# Mutating a nanobody against an archease domain-containing protein

The target was an archease domain-containing protein from unclassified Elusimicrobiota.

Target sequence: MGKEFKTISHTDDLGIVVYGKNLKELFESAAFGMFSLIAKPVKYSKMKFMSVTVTANNTEDLLIAYLNELQHYYSVRKILLRSSKIMFLSENKVSAKITGEEISKHVILNDIKSARYHDLKIVKTRAGYKTEIIFEV

Starting nanobody, numbered sequentially rather than by an antibody scheme: QVKLEESGGGLVQAGRSLRLSCAASEHTSSILAMGWFRQAPGKERESVAVISWRTGSISYADSVKGRFTISRDNAKKTLYLQMNSLKPEDTAVYYCAALTLYSKGDFSWGQGTQVTVSS

Computed backbone of the complex, before any changes:
Amino acid sequence: MGKEFKTISHTDDLGIVVYGKNLKELFESAAFGMFSLIAKPVKYSKMKFMSVTVTANNTEDLLIAYLNELQHYYSVRKILLRSSKIMFLSENKVSAKITGEEISKHVILNDIKSARYHDLKIVKTRAGYKTEIIFEV
Amino acid sequence: QVKLEESGGGLVQAGRSLRLSCAASEHTSSILAMGWFRQAPGKERESVAVISWRTGSISYADSVKGRFTISRDNAKKTLYLQMNSLKPEDTAVYYCAALTLYSKGDFSWGQGTQVTVSS
Repeated sequence: MGKEFKTISHTDDLGIVVYGKNLKELFESAAFGMFSLIAKPVKYSKMKFMSVTVTANNTEDLLIAYLNELQHYYSVRKILLRSSKIMFLSENKVSAKITGEEISKHVILNDIKSARYHDLKIVKTRAGYKTEIIFEV
Repeated sequence: QVKLEESGGGLVQAGRSLRLSCAASEHTSSILAMGWFRQAPGKERESVAVISWRTGSISYADSVKGRFTISRDNAKKTLYLQMNSLKPEDTAVYYCAALTLYSKGDFSWGQGTQVTVSS
């Protein structure tokens, strides 16, 4: 599954560089990386499974809209993402199966409010795809 | 990798107190959270208390809530666990743990300090 990312941390910015062998894995890596920085569960909790579908005008906007939909589940429904599997992905639409965890025992690592589109470009590489995502904290 | 060094363990009578300390060194500017875990013989390692370094968010195990207090000294990169009203069930090796920006969700561990509570 897509779980490949590196953290970007500067004085004013928190973000991730994400990698994927294909665009589906890039989206999976982005979600995993974002939530790895949001919270750390410290006690076993009940797993939840759900499906999400998001649309947008292009793939870069779609990635941001997808991440912000997942943040919505966390902030409003108190479901912390553990993993995701992209079931369908086009330029304008993504459908995913989300494995999440009801919040029980955890610590909040960073108060990430959203992923923001600011110079986001999905770059094709020899190994697949790469992008940088900056978070609104 | 962050280096963690625990101290303050020992033998203590039930009902008494101990204070554990954990000094963090190397790569300490990247710490996201630190905590105390414990492992009794024949049991799995379990969370005791964890504190977020950035937000102050704290989680306690139900079995220690109200008796143990986790705290930190950000300047010294030192974590503390004040353990009051100790019970024989608290007997375990206590491990300091740290989570960093770059550990991808995996804790780094100290070598542990033994706490033995006699009845």

Every structure here was modelled, and every binding outcome was predicted from those models rather than measured.

Mutant 1. All told, the T55->S, L101->F mutant was predicted to bind far more weakly than the starting design, which remained the running best. In CDR2, T55 had hydrogen-bonded to the backbone of target I108 and packed against I108 and N110, while L101 in CDR3 lay on target T7. Losing a methyl group or adding a ring could have spoiled the fit, but the mutant had no reliable pose to inspect.

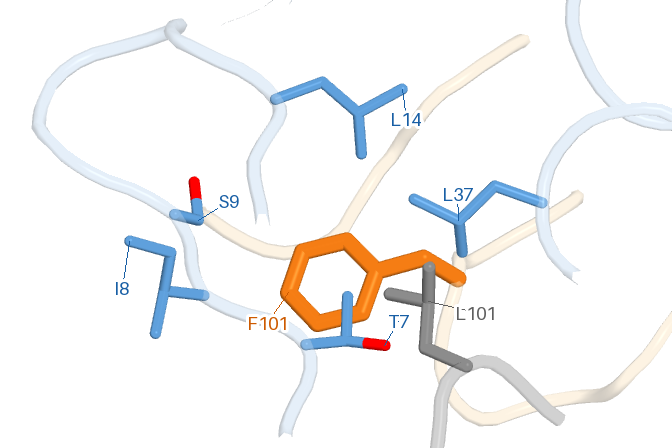
L101->F near target T7, S9, L14 and L37, with the old side chain gray, the new one orange and target residues blue. Dashes in these pictures mark polar contacts in a single prediction; a bond that most other predictions lack is treated as absent in the text.

Mutant 2. A33->Q, S57->G, S59->T and F107->S, set against the running best, gave much weaker predicted binding. Binder S57 had rested on target V107 and I108, and binder F107 on target K40, whereas A33 and S59 only grazed the target. No convincing complex formed, perhaps because two packing side chains were cut back at once.

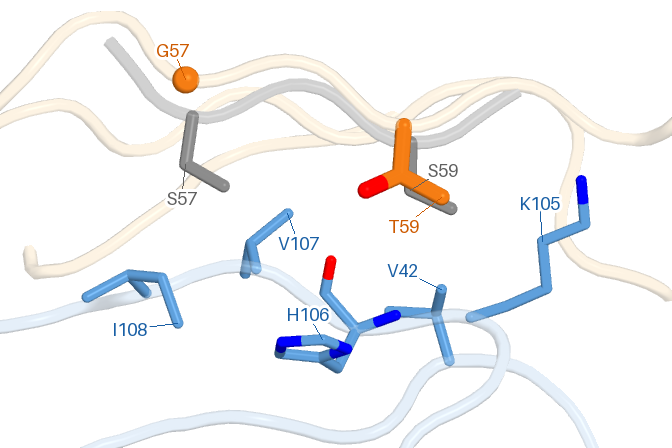
S57->G and S59->T, overlaid on the earlier pose, beside target V42, V107 and I108.

Mutant 3. For S52->A with F107->W, the prediction was an improvement on the running best, and both mutations were carried forward. Binder S52 had hydrogen-bonded to the backbone of target I108; alanine gave that up and packed against target V107 and L109, plausibly suiting those aliphatic neighbours better. Tryptophan kept the contact with target K40, offering a broader ring to the lysine. Either mutation could have supplied the gain.

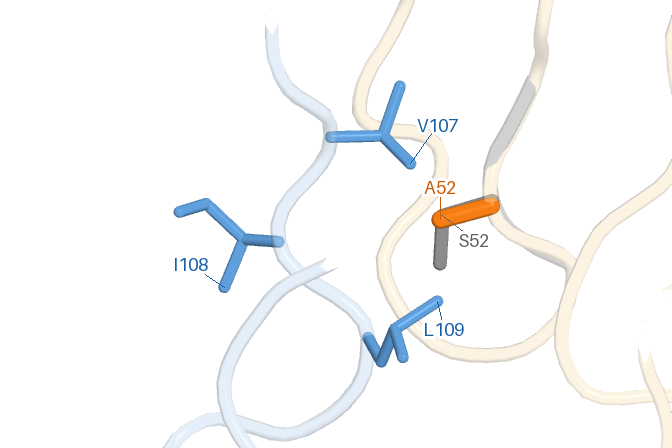
S52->A beside target V107, I108 and L109.

Mutant 4. After R54->N and S57->G, the binder was expected to bind far more loosely, and it could not be placed with confidence. Its R54 had hydrogen-bonded to target N110, which the shorter asparagine might not reach. Glycine removed the side chain lying against target V107 and I108 and may also have loosened CDR2.

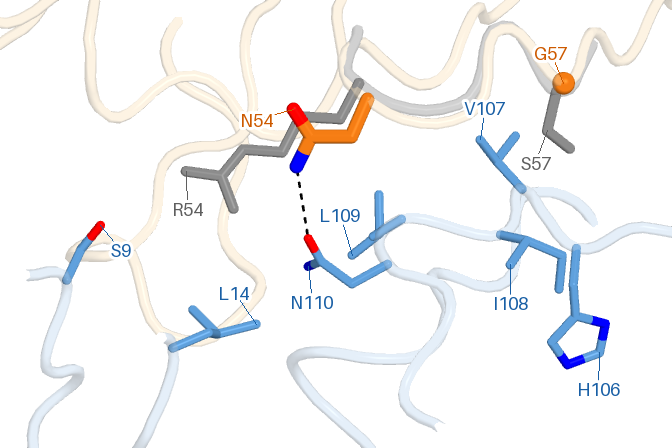
R54->N and S57->G near target V107, I108 and N110.

Mutant 5. With T55->S, S57->R, L99->I and L101->I in place, predicted binding was far worse than for the running best. Binder T55 and S57 had both hydrogen-bonded to the backbone of target I108, while the leucines covered target K40, L109 and T7. Changing both partners of I108 was a plausible cause, though no dependable pose emerged to confirm it.

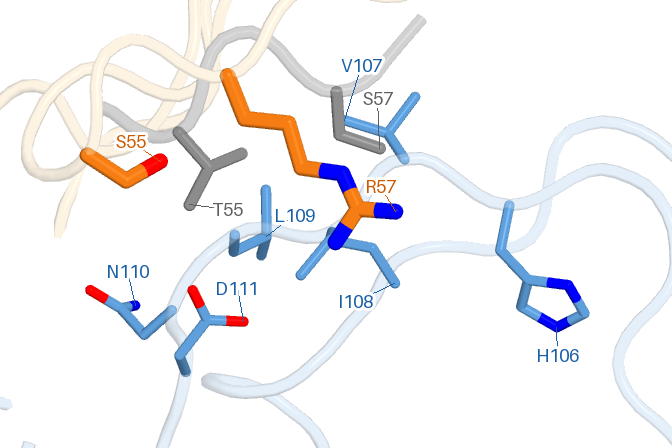
S57->R and T55->S along target H106 to D111.

Mutant 6. The T55->V, I58->V mutant seemed, in the model, to bind much less strongly than the running best, with no settled orientation. Binder I58 had only brushed target V107, which made position 55 the likelier culprit. Valine has nearly the shape of threonine but lacks its hydroxyl, so the hydrogen bond to the backbone of target I108 may have been the important loss.

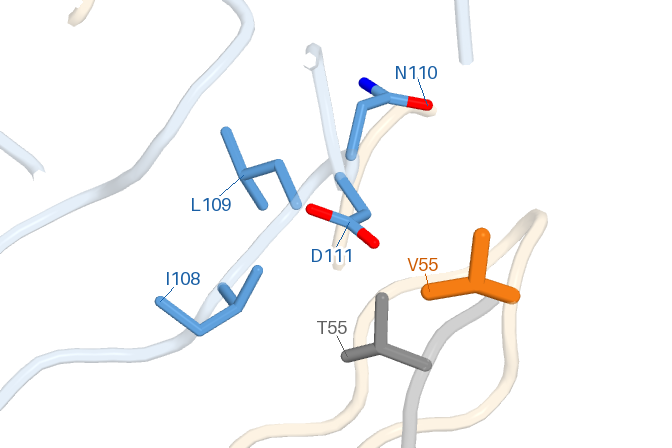
T55->V beside target I108, L109 and N110.

Mutant 7. Taken together, V50->G and G105->S weakened predicted binding greatly and left the complex undefined. Binder V50 had bridged target V42 and V107, and glycine would probably leave a hollow between those hydrophobic side chains. Binder G105 had bonded to target K40 through its backbone, something serine could in principle still do.

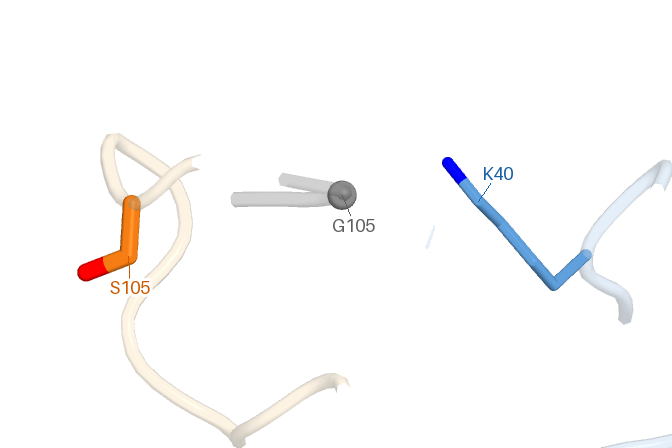
G105->S, overlaid on the earlier pose, beside target K40.

Mutant 8. L32->E with S57->R, compared with the running best, was computed to be far weaker. L32 in CDR1 had packed against target L109, and binder S57 against target V107 and I108. Both replacements brought long, charged side chains to a largely nonpolar stretch, but without a trustworthy pose the effects of shape and charge remained guesses.

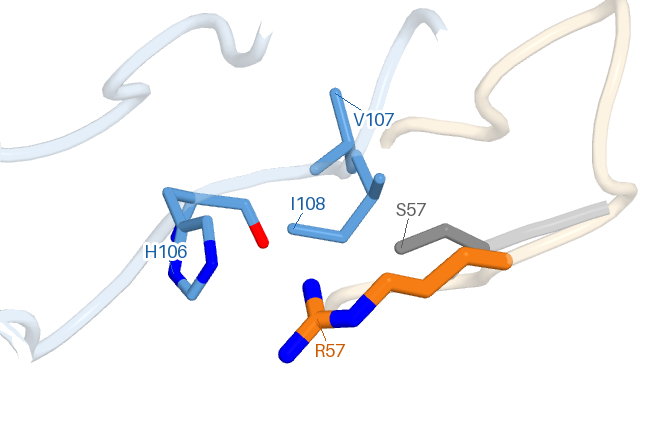
S57->R, overlaid on the earlier pose, near target H106, V107 and I108.

Mutant 9. L32->Q with G105->V came out as a predicted improvement and became the running best. Glutamine still packed against target L109, as leucine had. Valine kept the backbone hydrogen bond to target K40 and added a contact with target F32, and binder K104 regained a hydrogen bond to the backbone of target F5. The new hydrophobic contact was an attractive explanation, although the valine was not tested alone.

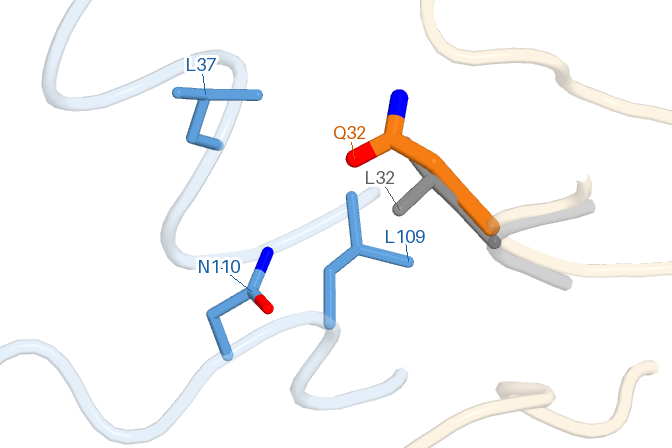
L32->Q near target L37, L109 and N110.

Mutant 10. After A52->D, T55->I, S57->N and L101->I, the binder was predicted to hold the target much more loosely. Its A52 had nestled against target V107 and L109, where burying a carboxylate would probably be costly. Isoleucine at binder position 55 also lacked a hydroxyl to offer the backbone of target I108. The modelled complex was too uncertain to separate these effects.

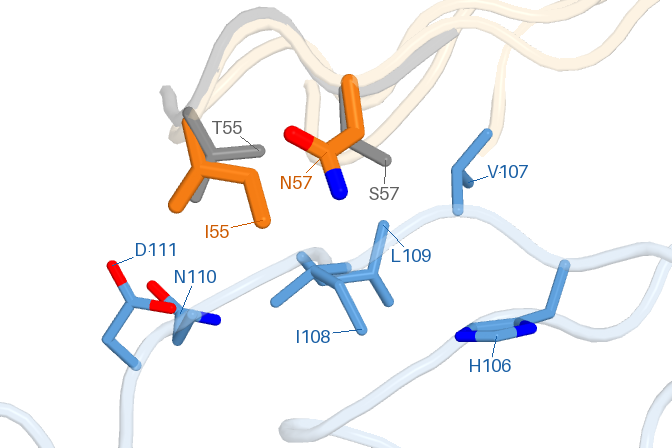
T55->I and S57->N, overlaid on the earlier pose, along target H106 to D111.

Mutant 11. With Q32->Y and S57->I in place, the target was engaged far worse in the prediction, and no clear binding mode appeared. Binder S57 had both packed on target I108 and hydrogen-bonded to its backbone; an isoleucine side chain could only pack. Tyrosine may also have been too bulky where binder Q32 had met target L109.

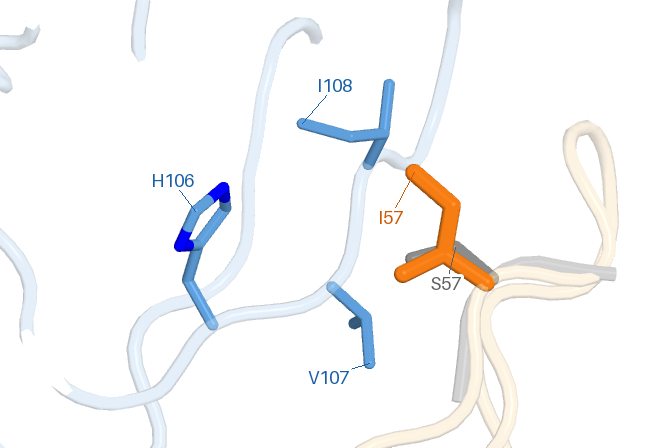
S57->I, overlaid on the earlier pose, beside target H106, V107 and I108.

Mutant 12. The S57->D, S59->F, L101->I, K104->N mutant appeared, by prediction, to bind more strongly than the running best, and all four mutations were kept. Aspartate preserved serine's packing and its hydrogen bond to the backbone of target I108. Phenylalanine packed against target V42, which binder S59 had only skimmed, and binder S47 gained a hydrogen bond to the V42 backbone. Binder I101 and N104 still lay on target T7 and F5, respectively, but without the earlier hydrogen bonds. Binder Y60 and D62 lost their hydrogen bond and salt bridge to target K105, and binder L99 left target L109. The gains around target V42 may have outweighed these losses.

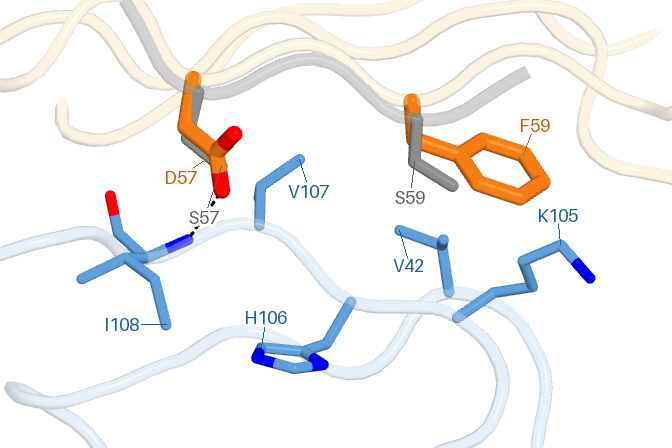
S57->D and S59->F near target V42, K105, V107 and I108.

Mutant 13. Overall, the A52->W, D57->M, F59->Y, W107->Y mutant was computed to bind far more weakly than the new running best, with no credible placement. Tryptophan was probably too large for the space binder A52 occupied against target V107 and L109. Methionine, meanwhile, was a poor substitute for a polar residue bonded to the backbone of target I108.

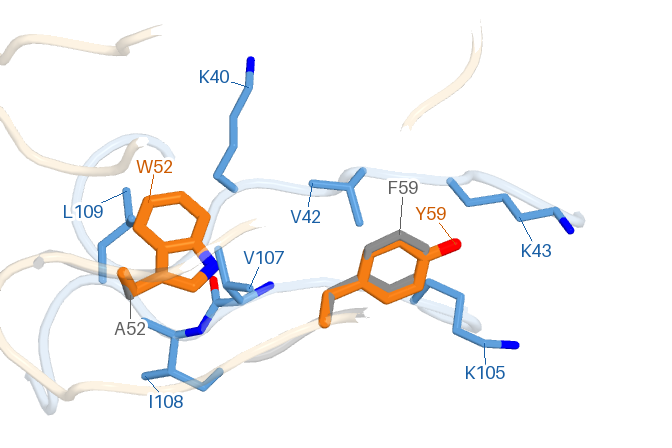
A52->W and F59->Y, overlaid on the earlier pose, near target V42, V107 and L109.

Mutant 14. R54->E, T55->G, F59->Y and I101->V, against the running best, gave far weaker modelled binding and an unresolved pose. Binder R54 had hydrogen-bonded to target S9 and N110; glutamate shortened that side chain and reversed its charge. Glycine removed the threonine side chain from target I108 and L109. Either could have hurt, quite apart from the subtler changes facing target V42 and T7.

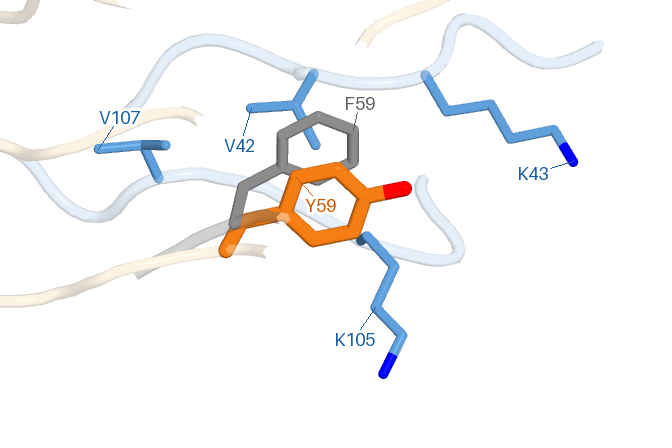
F59->Y near target V42, K43, K105 and V107.

Mutant 15. For V50->L, R54->E, D57->T and F59->Y, the prediction was a large regression from the running best. Binder V50 and F59 had both packed against target V42, so enlarging them together may have crowded it. Glutamate again put the bonds to target S9 and N110 at risk. The new contacts could not be read reliably.

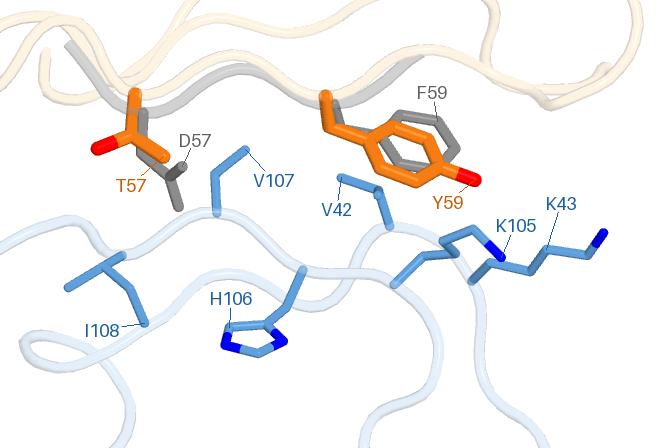
F59->Y and D57->T, overlaid on the earlier pose, near target V42, V107 and I108.

Mutant 16. After A33->L, D57->Y, F59->L and W107->R, the binder was expected to bind much more loosely, and it found no definite seat. Its W107 had lain against target K40, so arginine would bring like charges together. The mutations also removed the ring from target V42 and added bulk near target I108 and L109, leaving several possible causes.

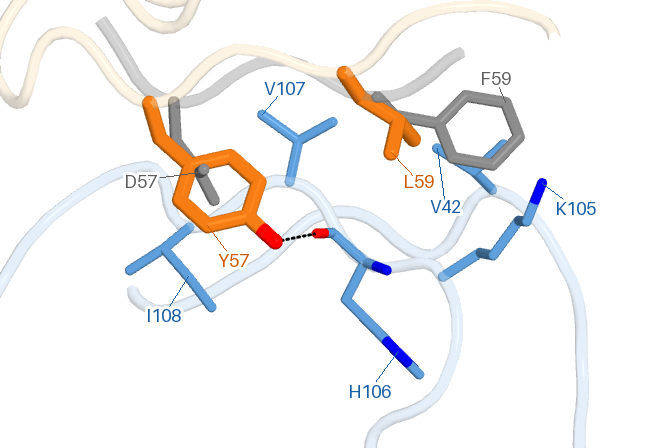
D57->Y and F59->L beside target V42, V107 and I108.

Mutant 17. With R54->Y, I58->N, F59->P and V105->A in place, predicted binding fell far below that of the running best. Tyrosine lost the hydrogen bonds to target S9 and N110, and asparagine made no lasting contact. Proline packed on target V107 instead of V42, while alanine kept the backbone bond to target K40 but no longer reached target F32. Binder Q32, S47 and A52 each lost contact too, with target L109, V42 and V107, respectively. Binder L99 returned to target L109, and binder D62 recovered its salt bridge to target K105, though with binder K65 unfavorably close. These recoveries apparently could not compensate.

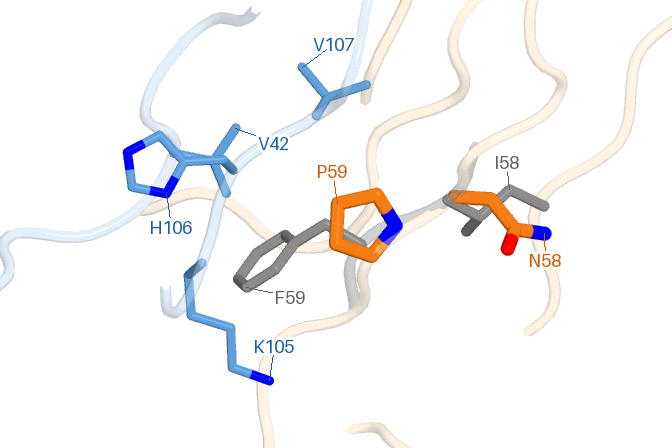
F59->P and I58->N near target V42, K105, H106 and V107.

Mutant 18. The V50->I, A52->I mutant seemed, from the modelling, to bind far less strongly than the running best. Binder V50 and A52 had shared target V107, reaching also to target V42 and L109, respectively. Both positions stayed hydrophobic, yet no well-defined complex emerged, suggesting too little room for the larger side chains.

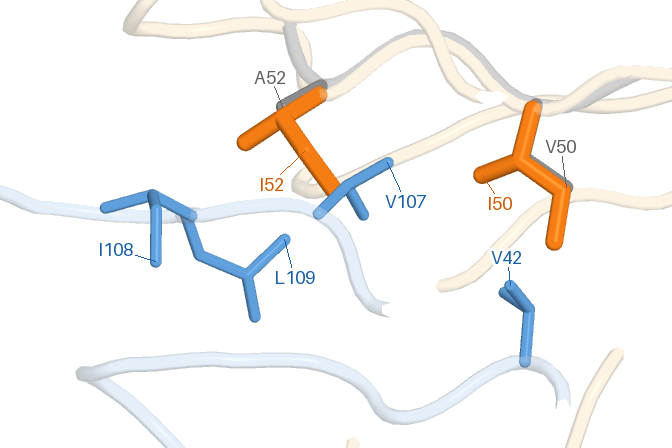
A52->I and V50->I beside target V42, V107 and L109.

The best design overall was mutant 12, predicted to bind far better than the starting nanobody and modelled with a confident interface. It carried L32->Q, S52->A, S57->D, S59->F, L101->I, K104->N, G105->V and F107->W.

Final sequence: QVKLEESGGGLVQAGRSLRLSCAASEHTSSIQAMGWFRQAPGKERESVAVIAWRTGDIFYADSVKGRFTISRDNAKKTLYLQMNSLKPEDTAVYYCAALTIYSNVDWSWGQGTQVTVSS

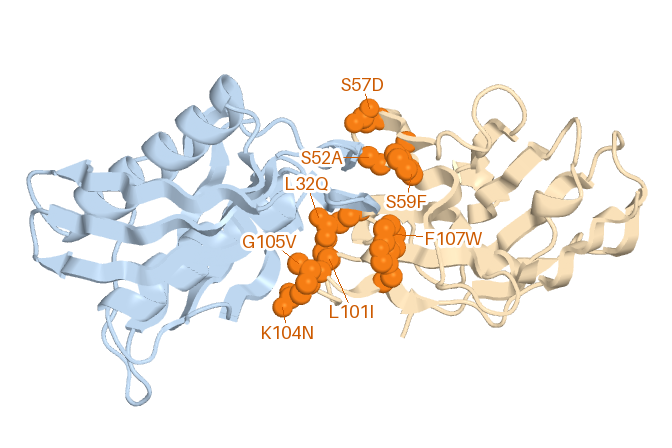
The whole final complex, with the target pale blue, the binder pale orange and side chains that differ from the start as orange spheres.

The predictions favored a binder that covered target V107 to L109 with compact side chains while hydrogen-bonding to the I108 backbone. On the binder, that meant valine at 50, alanine at 52, threonine at 55 and a short polar residue at 57, either serine or aspartate, with R54 reaching target S9 and N110. Around this core they favored nonpolar packing: binder F59 on target V42, binder V105 on target F32, and binder L99 and W107 on target K40. Binder positions 32, 101 and 104 accepted replacements that kept their packing on target L109, T7 and F5, and the salt bridge to target K105 was dispensable.

The predictions disfavored mutants with bulk or charge at binder position 52, a different size at 50, any tested replacement of R54 or T55, or glycine, arginine or a hydrophobic residue at 57. Mutants that replaced F59 or removed the aromatic ring at binder position 107 also fared badly. Because every mutant combined mutations, these preferences remained inferences about individual positions.